The target is a glutathione S-transferase domain-containing protein from Alphaproteobacteria, possibly just one domain of it. The site consists mainly of loops and nearby helices, and the binder is a 116-residue nanobody.

Target sequence: MLTIHCLAYSRAIRLIWLMEDLGQPYTVVTYDRTASFRAPESLAKVHPLGKSPVIEDRDIMIAESATCLRYITDRYGDTHHHPSPGSAEAVHHEELLDYVESSFAEVAMGVLLPALKGEEATQAASRAMAQHLDYLTQKLPEQGLLFGDTATLADIQFSYILANLAAISALENAPRVARYWTDLQQQPGYQAAVAKVGPMAPSF

Starting nanobody: QVQLQESGGGLVQAGGSLRLSCAASGNTFSIFAMGWYRQAPGKEREFVAGIMGGYKKYADSVKGRFTISRDNAKNTVYLQMNSLKPEDTAVYYCAARSQSYPGPYWGQGTQVTVSS

Structure prediction before any mutation:
Amino acid sequence: MLTIHCLAYSRAIRLIWLMEDLGQPYTVVTYDRTASFRAPESLAKVHPLGKSPVIEDRDIMIAESATCLRYITDRYGDTHHHPSPGSAEAVHHEELLDYVESSFAEVAMGVLLPALKGEEATQAASRAMAQHLDYLTQKLPEQGLLFGDTATLADIQFSYILANLAAISALENAPRVARYWTDLQQQPGYQAAVAKVGPMAPSF
Amino acid sequence: QVQLQESGGGLVQAGGSLRLSCAASGNTFSIFAMGWYRQAPGKEREFVAGIMGGYKKYADSVKGRFTISRDNAKNTVYLQMNSLKPEDTAVYYCAARSQSYPGPYWGQGTQVTVSS
Repeated sequence: MLTIHCLAYSRAIRLIWLMEDLGQPYTVVTYDRTASFRAPESLAKVHPLGKSPVIEDRDIMIAESATCLRYITDRYGDTHHHPSPGSAEAVHHEELLDYVESSFAEVAMGVLLPALKGEEATQAASRAMAQHLDYLTQKLPEQGLLFGDTATLADIQFSYILANLAAISALENAPRVARYWTDLQQQPGYQAAVAKVGPMAPSF
Repeated sequence: QVQLQESGGGLVQAGGSLRLSCAASGNTFSIFAMGWYRQAPGKEREFVAGIMGGYKKYADSVKGRFTISRDNAKNTVYLQMNSLKPEDTAVYYCAARSQSYPGPYWGQGTQVTVSS
């Protein structure tokens, strides 16, 4: 049985979303954040980097949310959370899936970290954030999610970053992305994940 | 359990100032955000100001006039309200959000009345 080590307000909630969509049995081990809003030391006993997500399946222990998501879809033979293999859409889906943590997250941290310290982002960080929100706007169809009416792995990956940006009002000037974030929150798997382990980002 | 106690409300002339305080007690180490909401007669409760870590957020109607701050050693959040207007008249509620409770904890409220 697959076990998900889920830190509160973390990327691991992406995996809970996917498992709820699949309807497969799994175990969740939850971890609260410390008073300083950090991962607890108990998580370091599970994985050397002390971060979440970490999944256990049989004798395999895996970190990195994109790898965990791909592992899960392969394990259960899922065909609904990615475009058809070999299609042009599958290539773009892989690009976006990697882009989230390799590029978009870093740019988002440039505005998220200052905000949490009560500081303004640099002009360069703000311009980079705007550039990447515009890029995402161009990738989105006029309505719906990245690849249709139901979430793929790329949509699930974006959700955590968008939740955090929304929590500091960073989507106000990107209305298509703000609507995309609203649409992601309407997905049944998202709602089930939040009901089970809480929201992806802290907010007022 | 977290308990919130507001103080500092009262009657003030338009253009005046008040400072609200909210002291948190109980299991306060899990609180990640604190803030203020208000409810005028016949209206829904609305967000006024919040603080999460160093991040502060204000409703548009109070920006530039209200300032939120926190004393972590006392587990107390403050709302400094300057240039008060009659439309600021409401019951002001302190709120706190904790990891272990899905909804916010609420104080009992303190009345603020701004006379013309």

Numbering runs sequentially along each chain, without an antibody scheme. At the start, the binder's CDR2 meets target A115, L116 and I168, CDR1 and CDR3 reach target Y9, and several binder side chains surround target F204. Every structure and binding outcome here is computed rather than measured.

## Candidate 1

Problem: Is the Y101S, P104K variant predicted to strengthen or weaken binding?

Solution: It is predicted to strengthen it, and both mutations are kept. Neither CDR3 position previously holds a steady contact. Now S101 grazes target G198 and P199, and K104 brushes target F204. Elsewhere, binder M52 gains packing against target L116 and A167, and binder R97 hydrogen-bonds to target S203, so the benefit may be indirect.

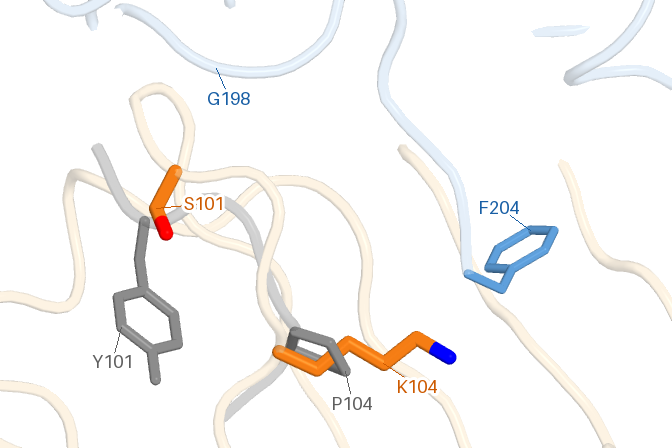
Y101S and P104K near target G198 and F204, with the old binder overlaid on the new pose, old side chains gray, new ones orange and target residues blue. Each close-up shows one of several predicted models, with close polar atoms joined by dashes; a bond that most other predictions lack is treated as absent in the text.

## Candidate 2

Problem: Are M52V, G54E and Q99K worth making together?

Solution: Probably not; binding is predicted to fall sharply. In the best design so far, binder M52 lies against target L116, A167, P202 and F204, while binder G54 and Q99 hydrogen-bond to the target backbone. The variant has no reliable pose, so no single mutation can be blamed.

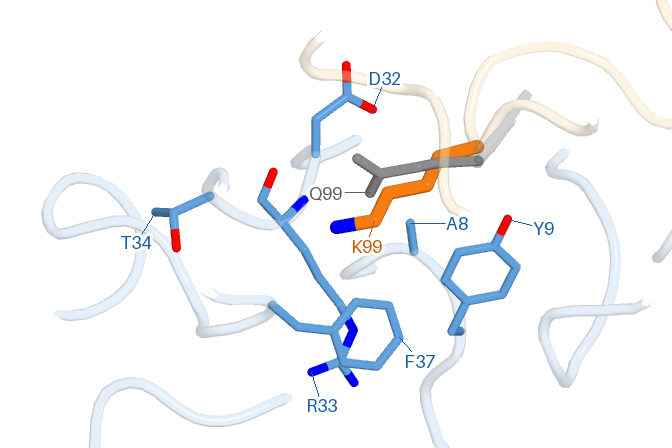
Q99K overlaid on the earlier pose, near target Y9, D32 and R33.

## Candidate 3

Problem: True or false: Y55F strengthens predicted binding.

Solution: False; predicted binding gets much weaker. In CDR2, Y55 packs against target A115, L116, I168 and F204 and hydrogen-bonds to the I168 backbone. Phenylalanine lacks the hydroxyl and loses that bond and the L116 contact. Binder K57 also loses its hydrogen bond to target S169, suggesting that the hydroxyl helps seat the loop.

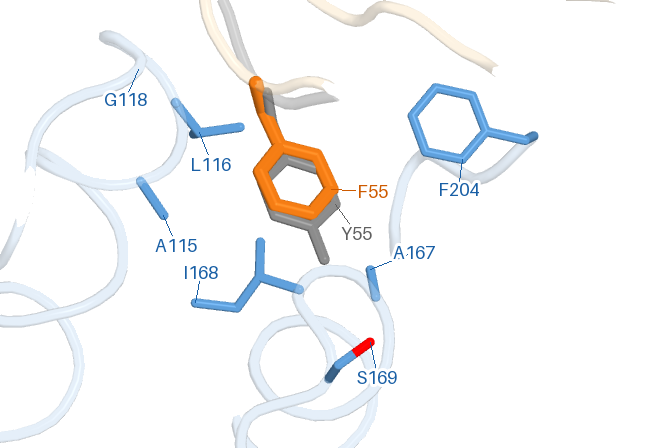
Y55F among target A115, L116, I168 and F204.

## Candidate 4

Problem: Is P102F expected to enhance or reduce affinity?

Solution: It is expected to reduce it. This CDR3 position trades target A195 for K196, V197 and G198. Binder Q99 gains contacts too, but binder M52 leaves target L116 and A167, and binder K57 loses its bond to target S169. The CDR2 losses may outweigh the gains.

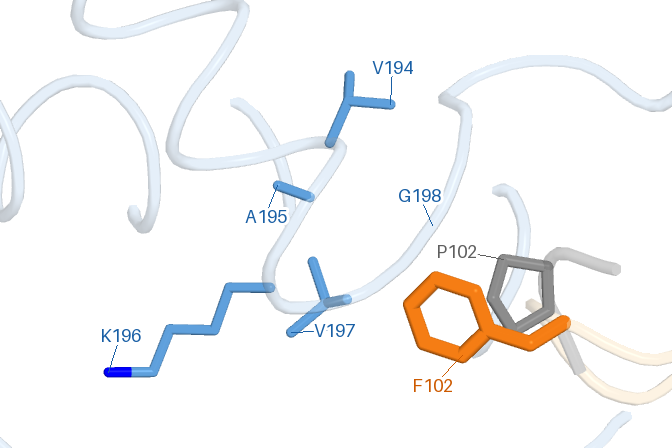
P102F near target A195 to G198, with the old binder overlaid on the new pose.

## Candidate 5

Problem: Does G50R make this a weaker binder in the predictions?

Solution: Yes, it is predicted to be far weaker. Binder G50 in CDR2 only skims target F204. Arginine hydrogen-bonds to target S169 and the backbones of A167 and F204, but the nanobody sits differently. The original arrangement probably has no room for so long a side chain.

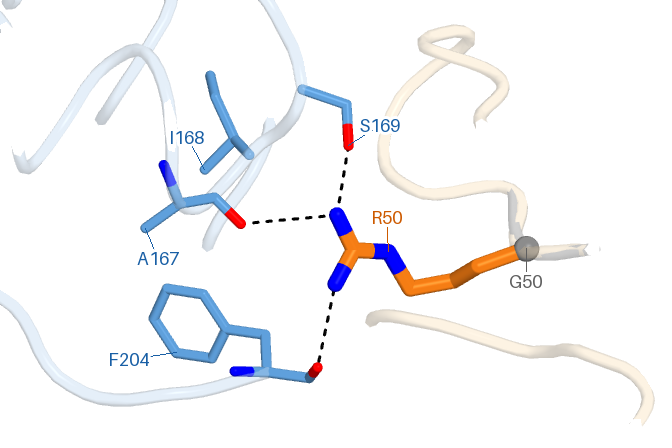
G50R near target A167, S169 and F204, with the old binder overlaid on the new pose.

## Candidate 6

Problem: Is the F29Y, G54N, Q99D variant predicted to bind more strongly or more weakly?

Solution: It is predicted to bind much more weakly. Beforehand, binder F29 in CDR1 grazes target R33, binder G54 bonds to the target L116 backbone, and binder Q99 rests against target A8, Y9, D32 and R33. Aspartate might repel target D32, but without a dependable pose the cause remains open.

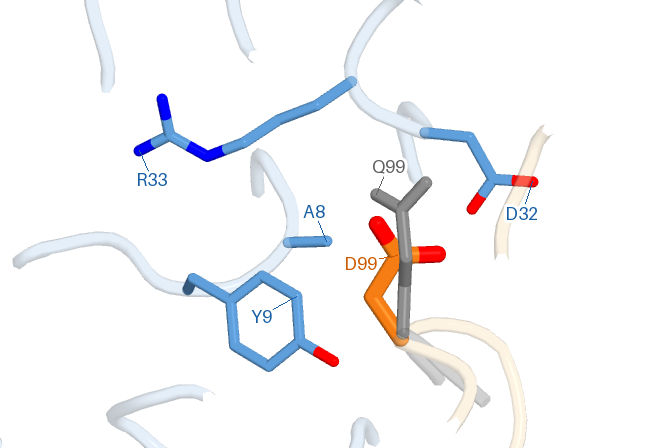
Q99D overlaid on the earlier pose, near target A8, Y9, D32 and R33.

## Candidate 7

Problem: Is it worth combining I51L and Y55Q?

Solution: Probably not; a large loss of binding is predicted, with no trustworthy pose. Binder I51 makes only glancing contact with target F204, whereas binder Y55 fills a hydrophobic patch. Losing its ring is the likelier cause, though the mutations are not tested separately.

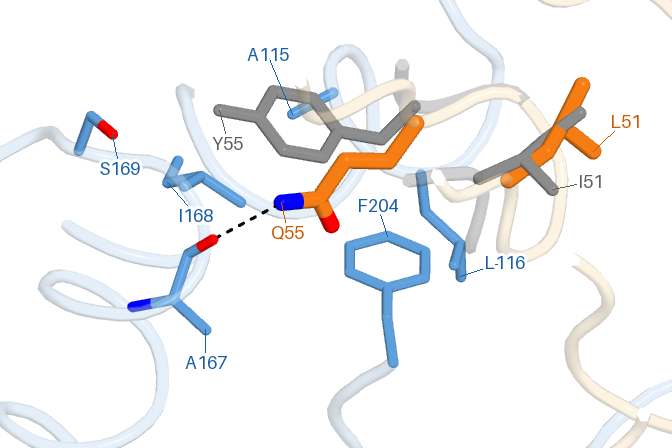
Y55Q and I51L with target A115, L116, I168 and F204.

## Candidate 8

Problem: True or false: Y55I improves predicted binding.

Solution: False; modelled binding drops steeply. Isoleucine still meets target A115 and I168, but loses L116, F204 and the hydrogen bond to the I168 backbone. Hydrophobicity alone seems unable to replace tyrosine's reach and hydroxyl.

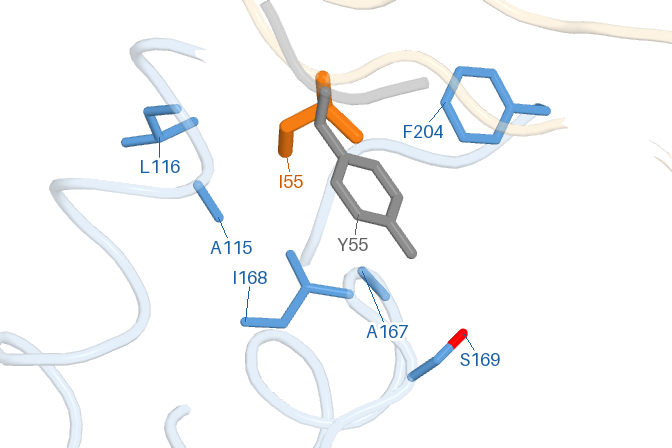
Y55I among target A115, L116, I168 and F204.

## Candidate 9

Problem: Is G54S expected to raise or lower affinity?

Solution: It is expected to lower it greatly. Binder G54 makes a backbone-to-backbone hydrogen bond with target L116, and the serine variant cannot be placed confidently. In this version of the binder, CDR2 may depend on glycine's flexibility or small size.

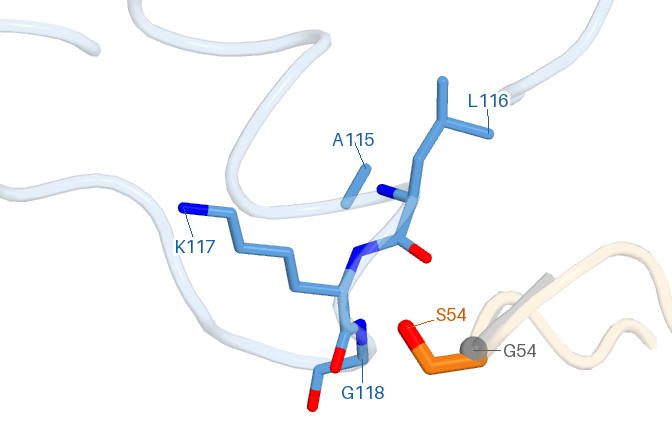
G54S overlaid on the earlier pose, near target A115 to G118.

## Candidate 10

Problem: Do G50I and G54N together weaken predicted binding?

Solution: Yes, predicted binding is much weaker. These CDR2 glycines sit by target F204 and L116, respectively. Larger side chains may crowd the interface, but no convincing pose emerges to show it.

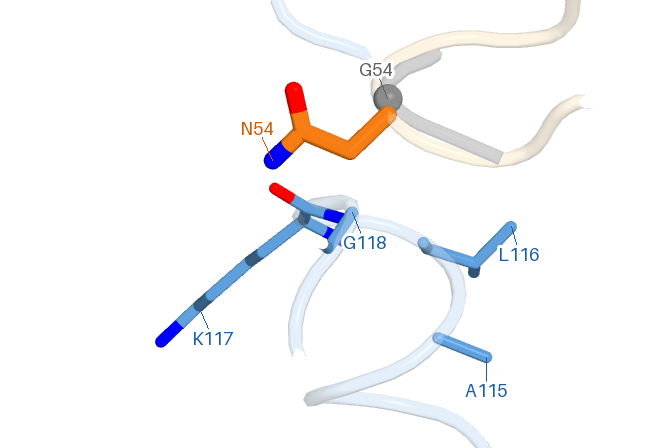
G54N overlaid on the earlier pose, near target A115 to G118.

## Candidate 11

Problem: Are S100Y and S101G predicted to strengthen or weaken binding?

Solution: They are predicted to weaken it considerably. Both CDR3 serines lightly touch the target around G198. Afterwards, binder Y100 leans on target D32, and binder G101 has no lasting contact. Hydrogen bonds from binder K57 to target S169 and from binder R97 to target S203 are lost, which may explain the decline.

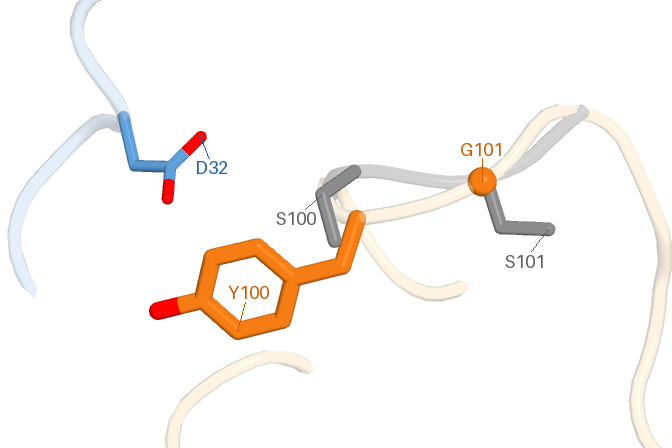
S100Y and S101G with target D32, the old binder overlaid on the new pose.

## Candidate 12

Problem: Is R97K worth making?

Solution: Probably not; binding is predicted to fall a long way, and the pose becomes uncertain. In CDR3, R97 hydrogen-bonds to target S203 and F204 and packs against the latter. Lysine keeps the charge but lacks the flat guanidinium group, so positive charge alone appears insufficient.

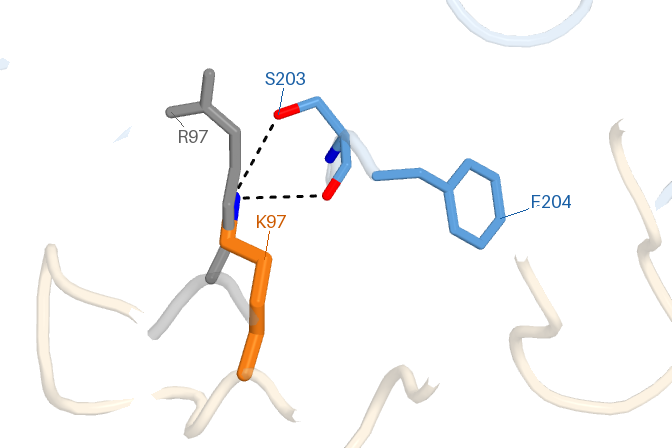
R97K beside target S203 and F204.

## Candidate 13

Problem: True or false: G53F strengthens predicted binding.

Solution: True; predicted binding improves, and G53F joins Y101S and P104K in the best design so far. Glycine at this CDR2 position scarcely reaches target L116, while phenylalanine packs against both L116 and F37. Covering these hydrophobic side chains plausibly outweighs the contacts lost between binder F32 and target P202 and between binder M52 and target L116.

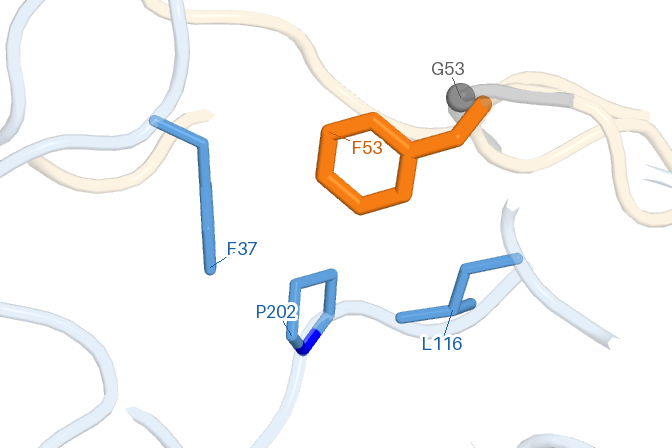
G53F with target F37, L116 and P202.

## Candidate 14

Problem: Are R97S, S98G and S100R together expected to enhance or reduce affinity?

Solution: They are expected to enhance it, and all are carried forward. In CDR3, S100 only brushes target D32, whereas R100 forms a salt bridge with it and packs against target T30. Binder G98 turns a faint contact with target Y9 into a hydrogen bond from its own backbone. Binder S97 loses arginine's bond to the target S203 side chain but keeps the backbone bond. The charge pairing looks helpful, although credit belongs to the set.

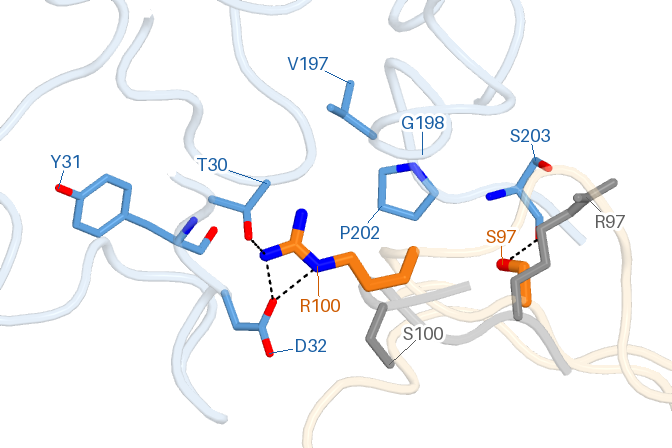
S100R and R97S with target T30, D32 and S203.

## Candidate 15

Problem: Do F29M and G54S make this a weaker binder in the predictions?

Solution: No, predicted binding is about the same, and neither is kept. In CDR1, M29 packs against target A35, which F29 only grazes. Binder S54 retains the backbone bond to target L116 and adds contact with K117, while binder Y55 loses a hydrogen bond to target S169. Unlike in candidate 9, serine is tolerated, perhaps because of F29M or the mutations adopted since; the contacts do not settle which.

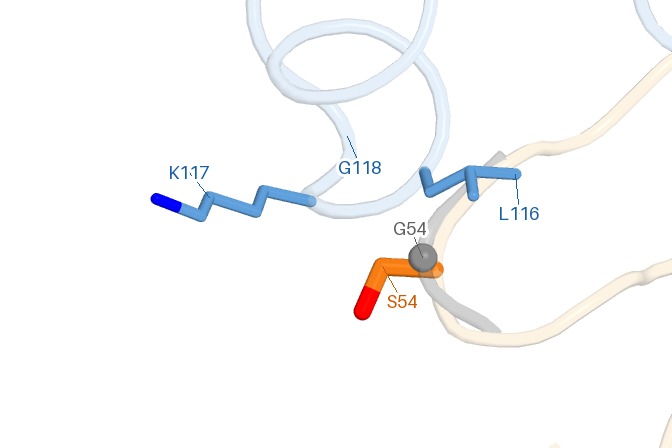
G54S beside target L116, K117 and G118.

## What the predictions favor

The best design overall is candidate 14, carrying G53F, R97S, S98G, S100R, Y101S and P104K. It is predicted to bind far better than the start, with a confidently modelled interface.

Final sequence: QVQLQESGGGLVQAGGSLRLSCAASGNTFSIFAMGWYRQAPGKEREFVAGIMFGYKKYADSVKGRFTISRDNAKNTVYLQMNSLKPEDTAVYYCAASGQRSPGKYWGQGTQVTVSS

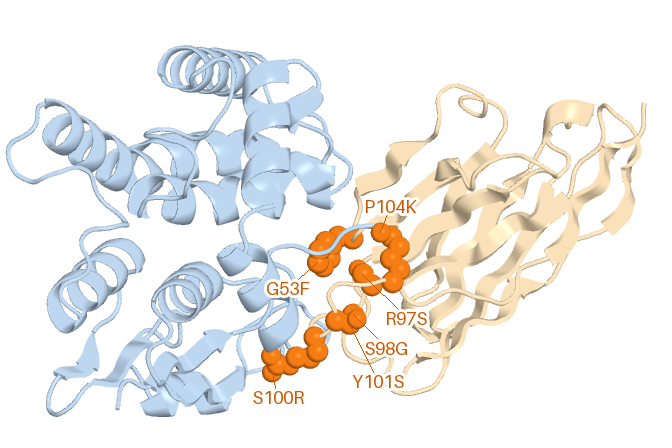
The final complex, with the target pale blue, the binder pale orange and side chains that differ from the start as orange spheres.

The predictions favor a hydrophobic core edged with hydrogen bonds. Binder A33, F47, M52, Y55, K57 and K104 gather around target F204, while binder F32 and F53 bring aromatic rings to target F37. Binder position 55 does best with tyrosine, whose ring packs while its hydroxyl can bond to target I168 and S169.

In CDR3, the favored combination has small residues at 97 and 98, glutamine retained at 99 against target Y9 and R33, and arginine at 100 facing target D32, along with serine at 101 and lysine at 104.

The predictions discourage replacing binder Y55, adding bulk at binder position 50, or placing phenylalanine at 102 or lysine at 97. Glycine is the safest choice at binder position 54, where tolerance for serine appears to depend on the rest of the design.